The target is a DUF507 domain-containing protein from an Acidobacteriota bacterium.

Target sequence: MRLTSDEIEFLSRKIVKTLVAEGKLEVDSQPRVMGDIMKVITDEMSVEDRLNEEVRAVLMQHAAEMERSNMSYTDMFKMLKKKMAKEKGIIL

Starting nanobody, numbered sequentially along the chain: EVQLQASGGGLVQAGGSLRLSCAASGRYFYLRNMAWFRQAPGKEREFVTAISGIDDSTSYTDSVKGRFTISRDNAKNTVYLEMNSLKPEDTAVYYCATIFLLPGRDSSLEENYAYWGQGTQVTVSS

Every structure and binding outcome described here was computed rather than measured.

## Variant 1: F100 and Y115

The first variant made F100->P and Y115->F in the nanobody's CDR3. F100 had rested against target V58, H62, E65 and M66, with a backbone hydrogen bond to E65, which Y115 also touched. The variant ranked worse than the starting design, which remained the incumbent. No reliable pose emerged. Proline lacks both an aromatic ring and a backbone NH, making it the likelier culprit, though neither mutation was tested alone.

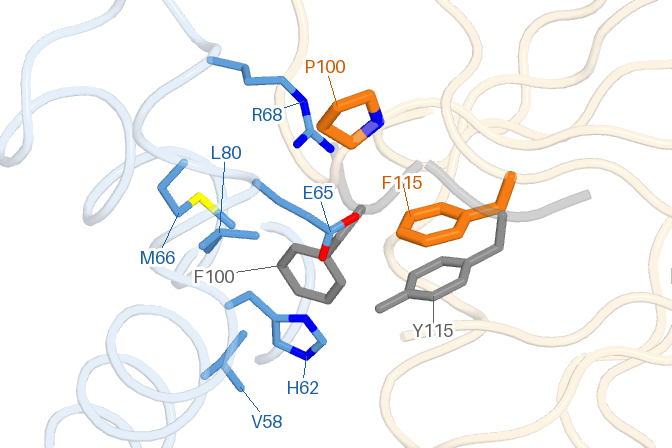
F100->P and Y115->F near target V58, H62, E65 and M66, with old side chains gray, new ones orange and target residues blue. Throughout, dashed lines are the polar contacts of just the one model drawn; the description keeps to bonds found in a majority of the models.

## Variant 2: R32

R32->H replaced a CDR1 arginine that formed a salt bridge with target E65. Predicted binding was about the same, and the incumbent stayed. H32 found no lasting partner, and binder I99 and F100 lost contacts with E65, while binder N74 gained a hydrogen bond to target E87. The salt bridge appeared dispensable, or at least replaceable.

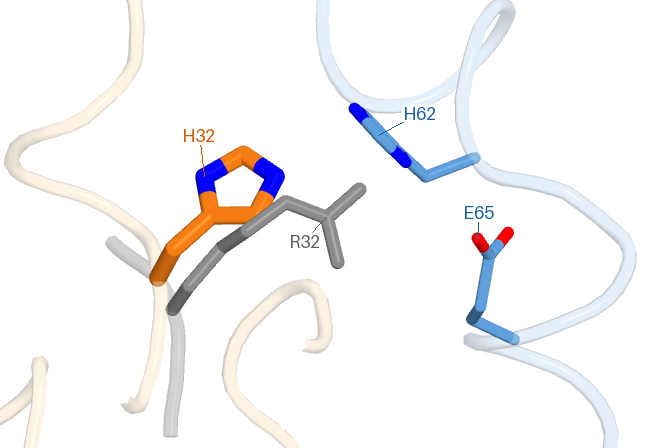
R32->H beside target H62 and E65.

## Variant 3: F100, R105 and A114

F100->Q, R105->D and A114->D all fell in CDR3. F100 had occupied the patch around target V58 and M66, R105 had hydrogen-bonded to the backbone of target R68, and A114 had touched target E65. Together the mutations were expected to reduce affinity, and they were dropped. The complex could not be modelled with confidence. Losing the ring and putting an acid near E65 were both plausible costs.

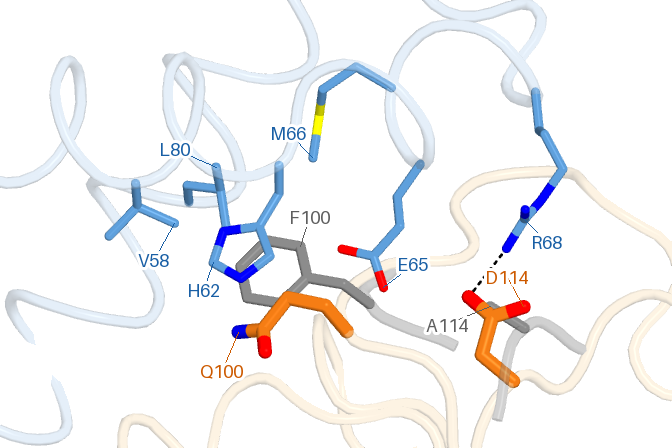
F100->Q and A114->D with target V58, H62, E65, M66 and R68.

## Variant 4: L101, L102 and R105

Three CDR3 residues became isoleucine: L101->I, L102->I and R105->I. L101 had touched target L80, L102 had no consistent partner, and R105 had bonded to the target R68 backbone. This variant was predicted to bind better and became the incumbent.

I101 reached target M79 as well as L80, I102 settled against E65, R68 and S69, and I105 only grazed R68. Binder N112 gained a hydrogen bond to R68, while R32 and F100 lost their contacts with E65. Broader packing and the removal of a positive charge near R68 may have outweighed those losses, but no single mutation could be credited.

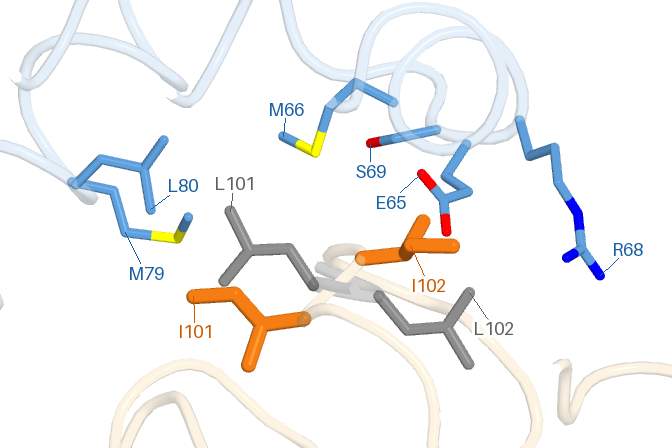
L101->I and L102->I among target E65, R68, S69, M79 and L80.

## Variant 5: Y30, I102 and P103

Y30->H in CDR1 accompanied I102->Y and P103->L in CDR3. Y30 had lain against target K83, M84 and E87, I102 against E65, R68 and S69, and P103 against M71 and M79. The modelled interaction got much weaker, so the variant was discarded. Its placement was too uncertain to tell whether the smaller ring at 30, the added bulk at 102 or the loss of a loop-stiffening proline mattered most.

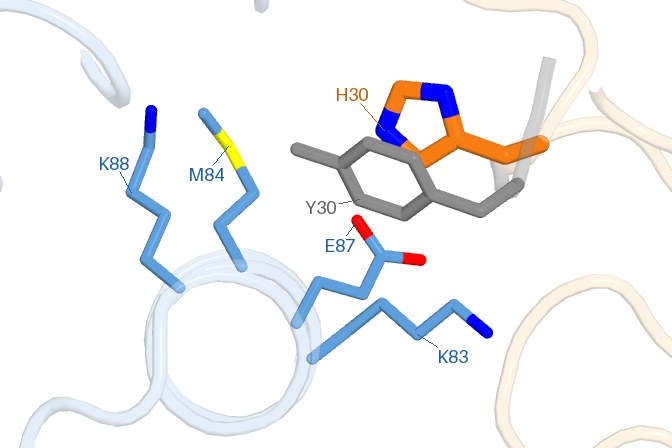
Y30->H near target K83, M84 and E87.

## Variant 6: Y28, L31 and I105

Next came Y28->F, L31->P and I105->L. In CDR1, Y28 had hydrogen-bonded to target E54 and touched E54 and V58, while L31 had nestled among L80, K83 and M84. I105 had only brushed R68. The combination ranked far worse than the incumbent and yielded no dependable pose. Phenylalanine lacks tyrosine's hydroxyl, and proline may have distorted CDR1 while removing leucine's reach.

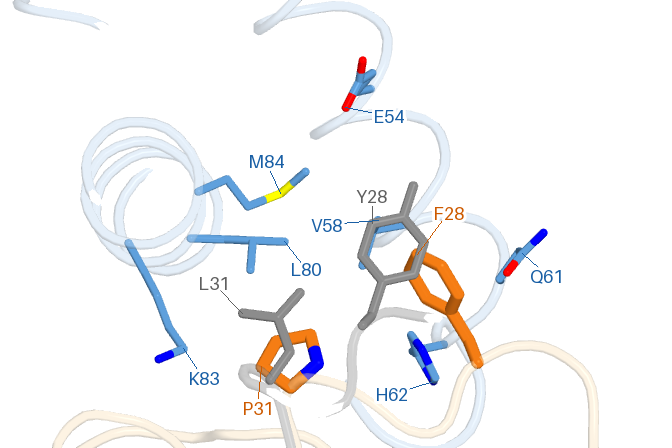
L31->P and Y28->F with target E54, V58, L80, K83 and M84.

## Variant 7: L31 and N112

L31->G removed the side chain touching target L80, K83 and M84, and N112->V replaced a CDR3 residue hydrogen-bonded to target R68. The pair was expected to hurt binding badly and was not kept. The binding position was left unresolved. Glycine would leave a hydrophobic patch uncovered, and valine's side chain cannot hydrogen-bond, so either could have contributed.

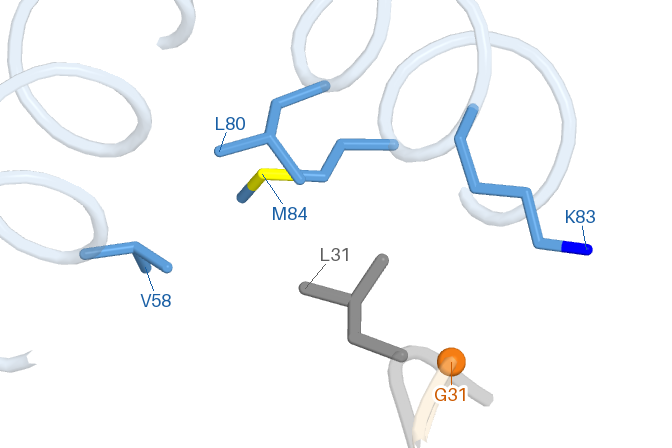
L31->G laid onto the incumbent's pose, with target V58, L80, K83 and M84.

## Variant 8: G53

G53->A added a methyl group in CDR2, where the glycine backbone had hydrogen-bonded to target K83. The mutation was expected to enhance affinity and was carried forward.

A53 kept that bond and made no new contact. Binder R32 and F100 regained their interactions with target E65, while I101 lost L80, I102 lost E65 and N112 lost its bond to R68. These exchanges did not clearly explain the gain. Alanine allows fewer backbone conformations than glycine and may have steadied the loop.

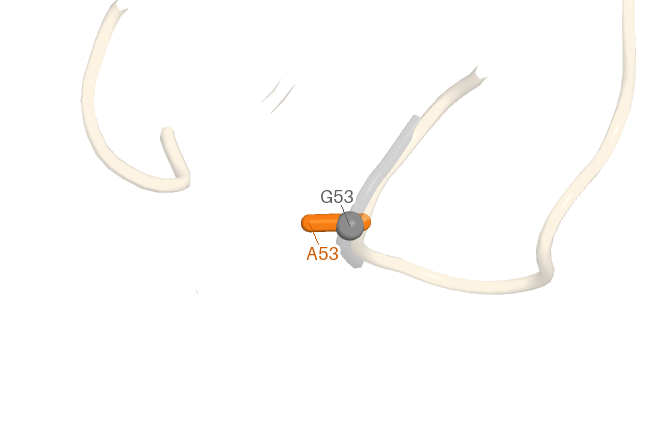
G53->A, with no target residue near enough to be drawn.

## Variant 9: Y28, T98 and Y113

This variant combined Y28->L, T98->S and Y113->F. Y28 had engaged target E54 and V58, whereas T98 and Y113 in CDR3 had only skimmed E65 and R68, respectively. It was predicted to bind much worse, and the incumbent held. L28 retained V58 but lost E54, S98 made no lasting contact, and F113 still grazed R68. Binder R32 also lost its salt bridge. The missing tyrosine at 28 was a likely contributor, though the other mutations could have altered the shape of CDR3.

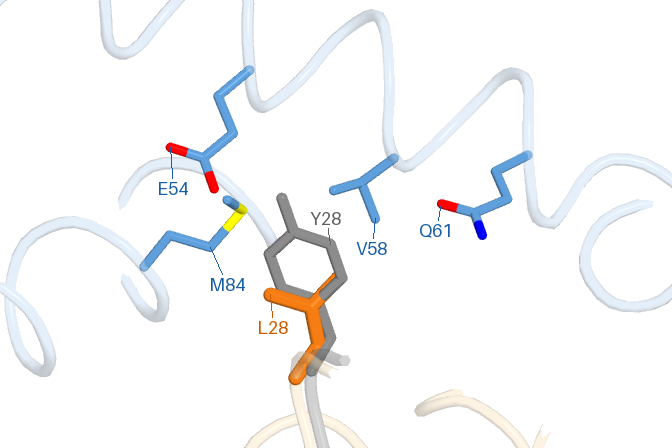
Y28->L beside target E54, V58 and M84.

## Variant 10: Y30, T98 and Y113

Y30->R was tried with T98->S and Y113->R. Y30 had covered target K83, M84 and E87, while the other two had made glancing contact with E65 and R68. The result ranked far worse and was set aside. With no trustworthy pose, one could only suspect the lost rings, or repulsion between the new arginines and target K83 and R68.

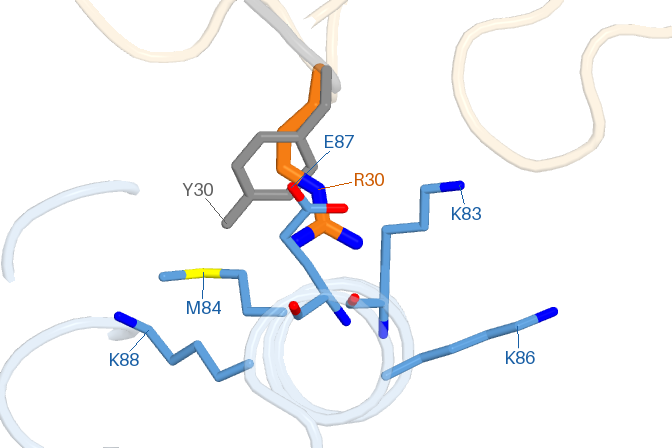
Y30->R overlaid on the incumbent's pose, near target K83, M84 and E87.

## Variant 11: L31

L31->I changed only the branching of the side chain that sat among target L80, K83 and M84. The modelled interaction became much weaker, and leucine stayed. I31 touched only L80. Binder Y28 picked up target M84 and R32 bonded to H62, while Y115 lost E65. Isoleucine is just as hydrophobic but branches closer to the backbone, so this site appeared to need leucine's shape, consistent with the proline and glycine variants.

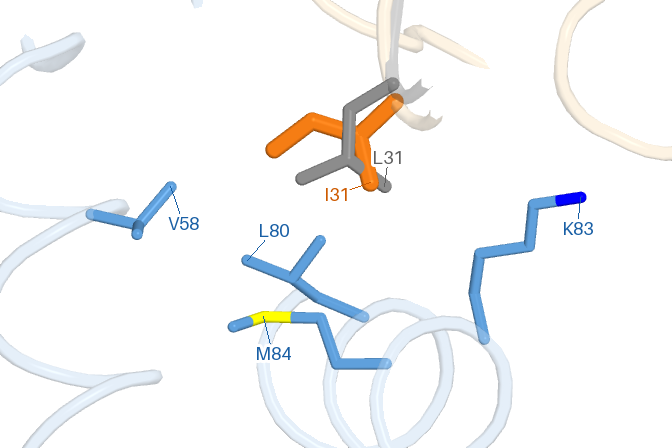
L31->I among target V58, L80, K83 and M84.

## Variant 12: Y30

Y30->R was now tested alone, replacing the ring that lay on target K83, M84 and E87. It was expected to reduce affinity sharply and was rejected. Again no convincing pose formed, so this mutation could by itself account for the outcome of variant 10. Although arginine could in principle pair with E87, the patch seemed to prefer a broad aromatic face.

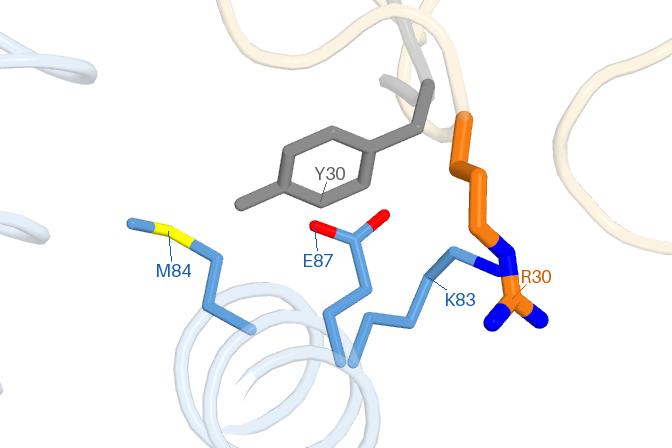
Y30->R with target K83, M84 and E87.

## Variant 13: Y28, I99 and Y113

Here the mutations were Y28->N, I99->A and Y113->P. Y28 had contacted target E54 and V58, I99 in CDR3 had leaned on E65 and R68, and Y113 had lightly touched R68. The variant ranked far below the incumbent.

The nanobody shifted on the target. N28 scarcely reached V58, and A99 and P113 had no steady partners. Binder I102 moved onto target M76 and M79, but F100 lost M66, and the salt bridges from binder R27 to E54 and R32 to E65 disappeared. Shortening several side chains probably removed supports that had positioned the loops.

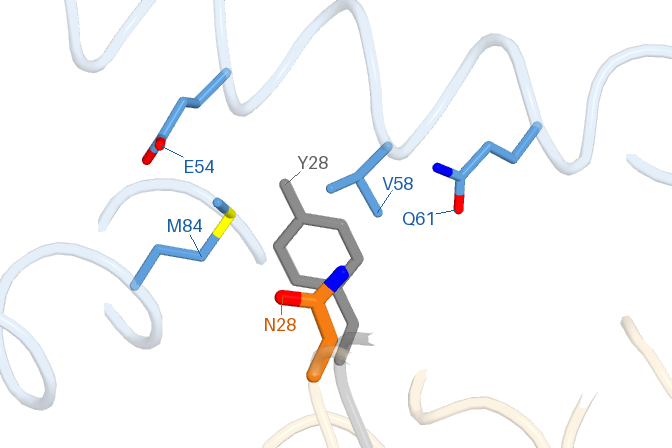
Y28->N near target E54, V58 and M84.

## Variant 14: F100

F100->L exchanged an aromatic side chain for an aliphatic one. In the incumbent, F100 spanned target V58, H62, E65, M66 and L80, with a backbone hydrogen bond to E65. The mutation was expected to hurt greatly, so phenylalanine remained. L100 kept the hydrogen bond and touched H62, E65 and M66, but no longer reached V58 or L80. Hydrophobicity alone seemed insufficient without the ring's full span.

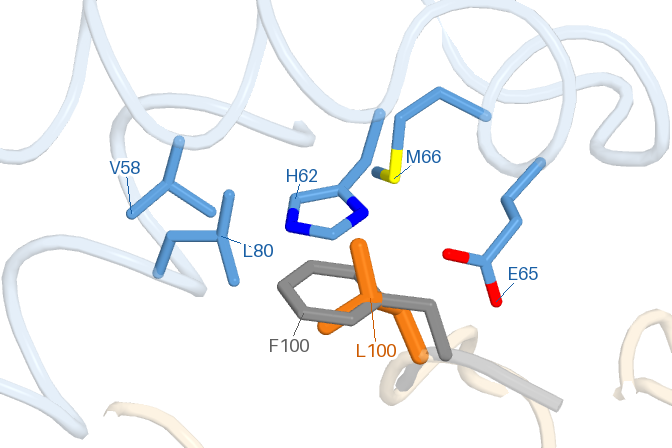
F100->L among target V58, H62, E65, M66 and L80.

## Variant 15: Y30 and Y115

Y30->I and Y115->V replaced two tyrosines with branched aliphatic residues. Y30 had touched target K83, M84 and E87, and Y115 had touched E65. The variant was predicted to bind far worse and went no further. I30 retained only E87, and V115 had no regular contact. Binder R32, F100 and A114 lost interactions with E65, while Y28 gained M84, I101 gained K83 and I102 gained E65. The smaller side chains probably covered too little surface.

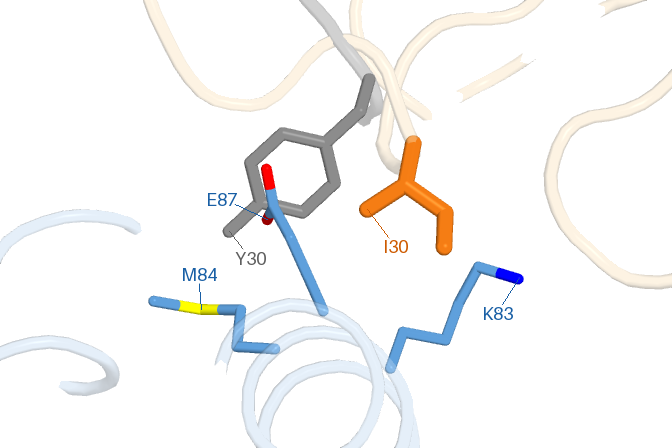
Y30->I beside target K83, M84 and E87.

## Variant 16: R32 and F100

R32->Y replaced the salt-bridge partner of target E65, and F100->N replaced the ring stretching from target V58 to L80. The modelled interaction weakened greatly, leaving the incumbent in place. No pose could be trusted. Since R32->H had been tolerated and F100->L had not, the small, polar asparagine was the stronger suspect, although tyrosine at 32 was never tested alone.

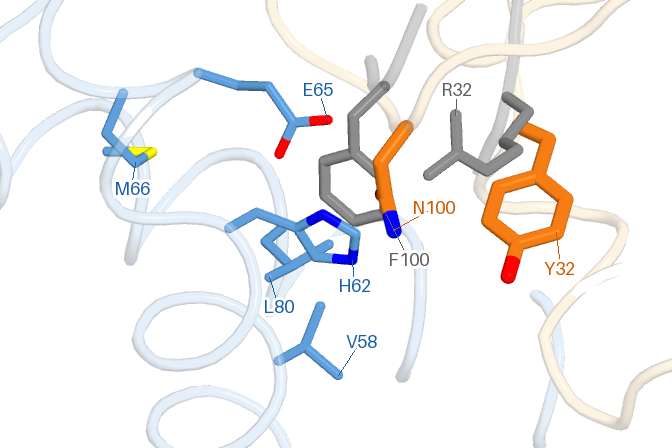
F100->N and R32->Y with target V58, H62, E65, M66 and L80.

## Variant 17: S52 and I54

S52->D and I54->Y both lay in CDR2. S52 had no steady target contact, and I54 had a backbone hydrogen bond to target K83. The pair ranked better and became the new incumbent. Y54 kept the bond and also packed against target M79, while D52 remained without a partner. Contact with K83 was gained by binder I101 and lost by Y30. An aromatic ring suits methionine's sulfur-containing side chain, and aspartate might complement K83 at a distance, but their contributions were not separated.

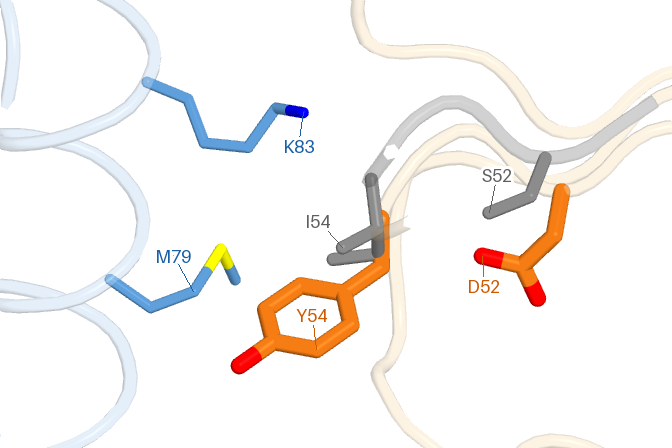
I54->Y and S52->D near target M79 and K83.

## Variant 18: Y28

Y28->L was tried alone, where tyrosine had hydrogen-bonded to target E54 and touched E54, V58 and M84. It was predicted to bind worse and was not adopted. L28 held only V58. Binder I102, P103 and N112 gained contacts with target E65, S69 and R68, respectively, while R32 and F100 lost their bonds to E65 and I99 lost R68. Tyrosine's combination of reach and a hydroxyl probably mattered, which also fitted the phenylalanine and asparagine variants.

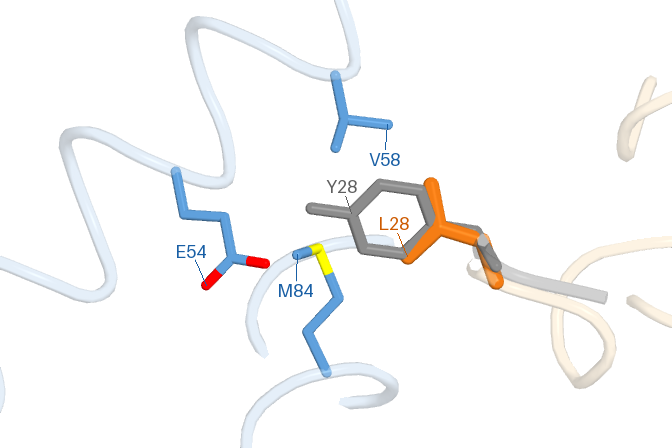
Y28->L beside target E54, V58 and M84.

## What the target favors

The best design was variant 17, carrying S52->D, G53->A, I54->Y, L101->I, L102->I and R105->I. It ranked far better than the start, and its predicted interface was moderately confident.

Final sequence: EVQLQASGGGLVQAGGSLRLSCAASGRYFYLRNMAWFRQAPGKEREFVTAIDAYDDSTSYTDSVKGRFTISRDNAKNTVYLEMNSLKPEDTAVYYCATIFIIPGIDSSLEENYAYWGQGTQVTVSS

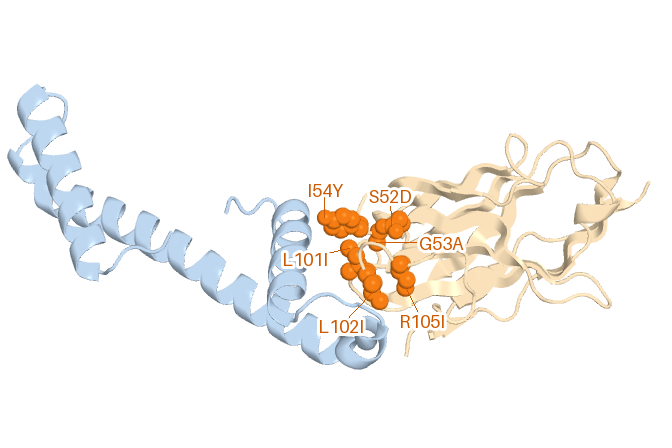
The final complex, with the target pale blue, the nanobody pale orange and side chains that differ from the start as orange spheres.

The predictions favored close shape matching to a largely helical surface, with hydrophobic residues bordered by charged ones. Four binder positions appeared to carry the interface, each faring worse when mutated alone. Position 100 called for phenylalanine reaching from target V58 to L80, and position 31 for leucine against L80 and M84. Position 30 favored tyrosine over M84 and E87, and position 28 a tyrosine that could both cover V58 and hydrogen-bond to E54.

The predicted gains came around those anchors. They involved alanine at binder 53 and two sets of mutations tested only as groups: isoleucines at 101, 102 and 105, toward target M79, R68 and S69, and aspartate at 52 with tyrosine at 54, the latter on M79. The salt bridge from binder R32 to target E65 seemed less essential. The predictions argued against shortening the anchors, giving them charged or small polar side chains, or assuming that one hydrophobic residue could stand in for another.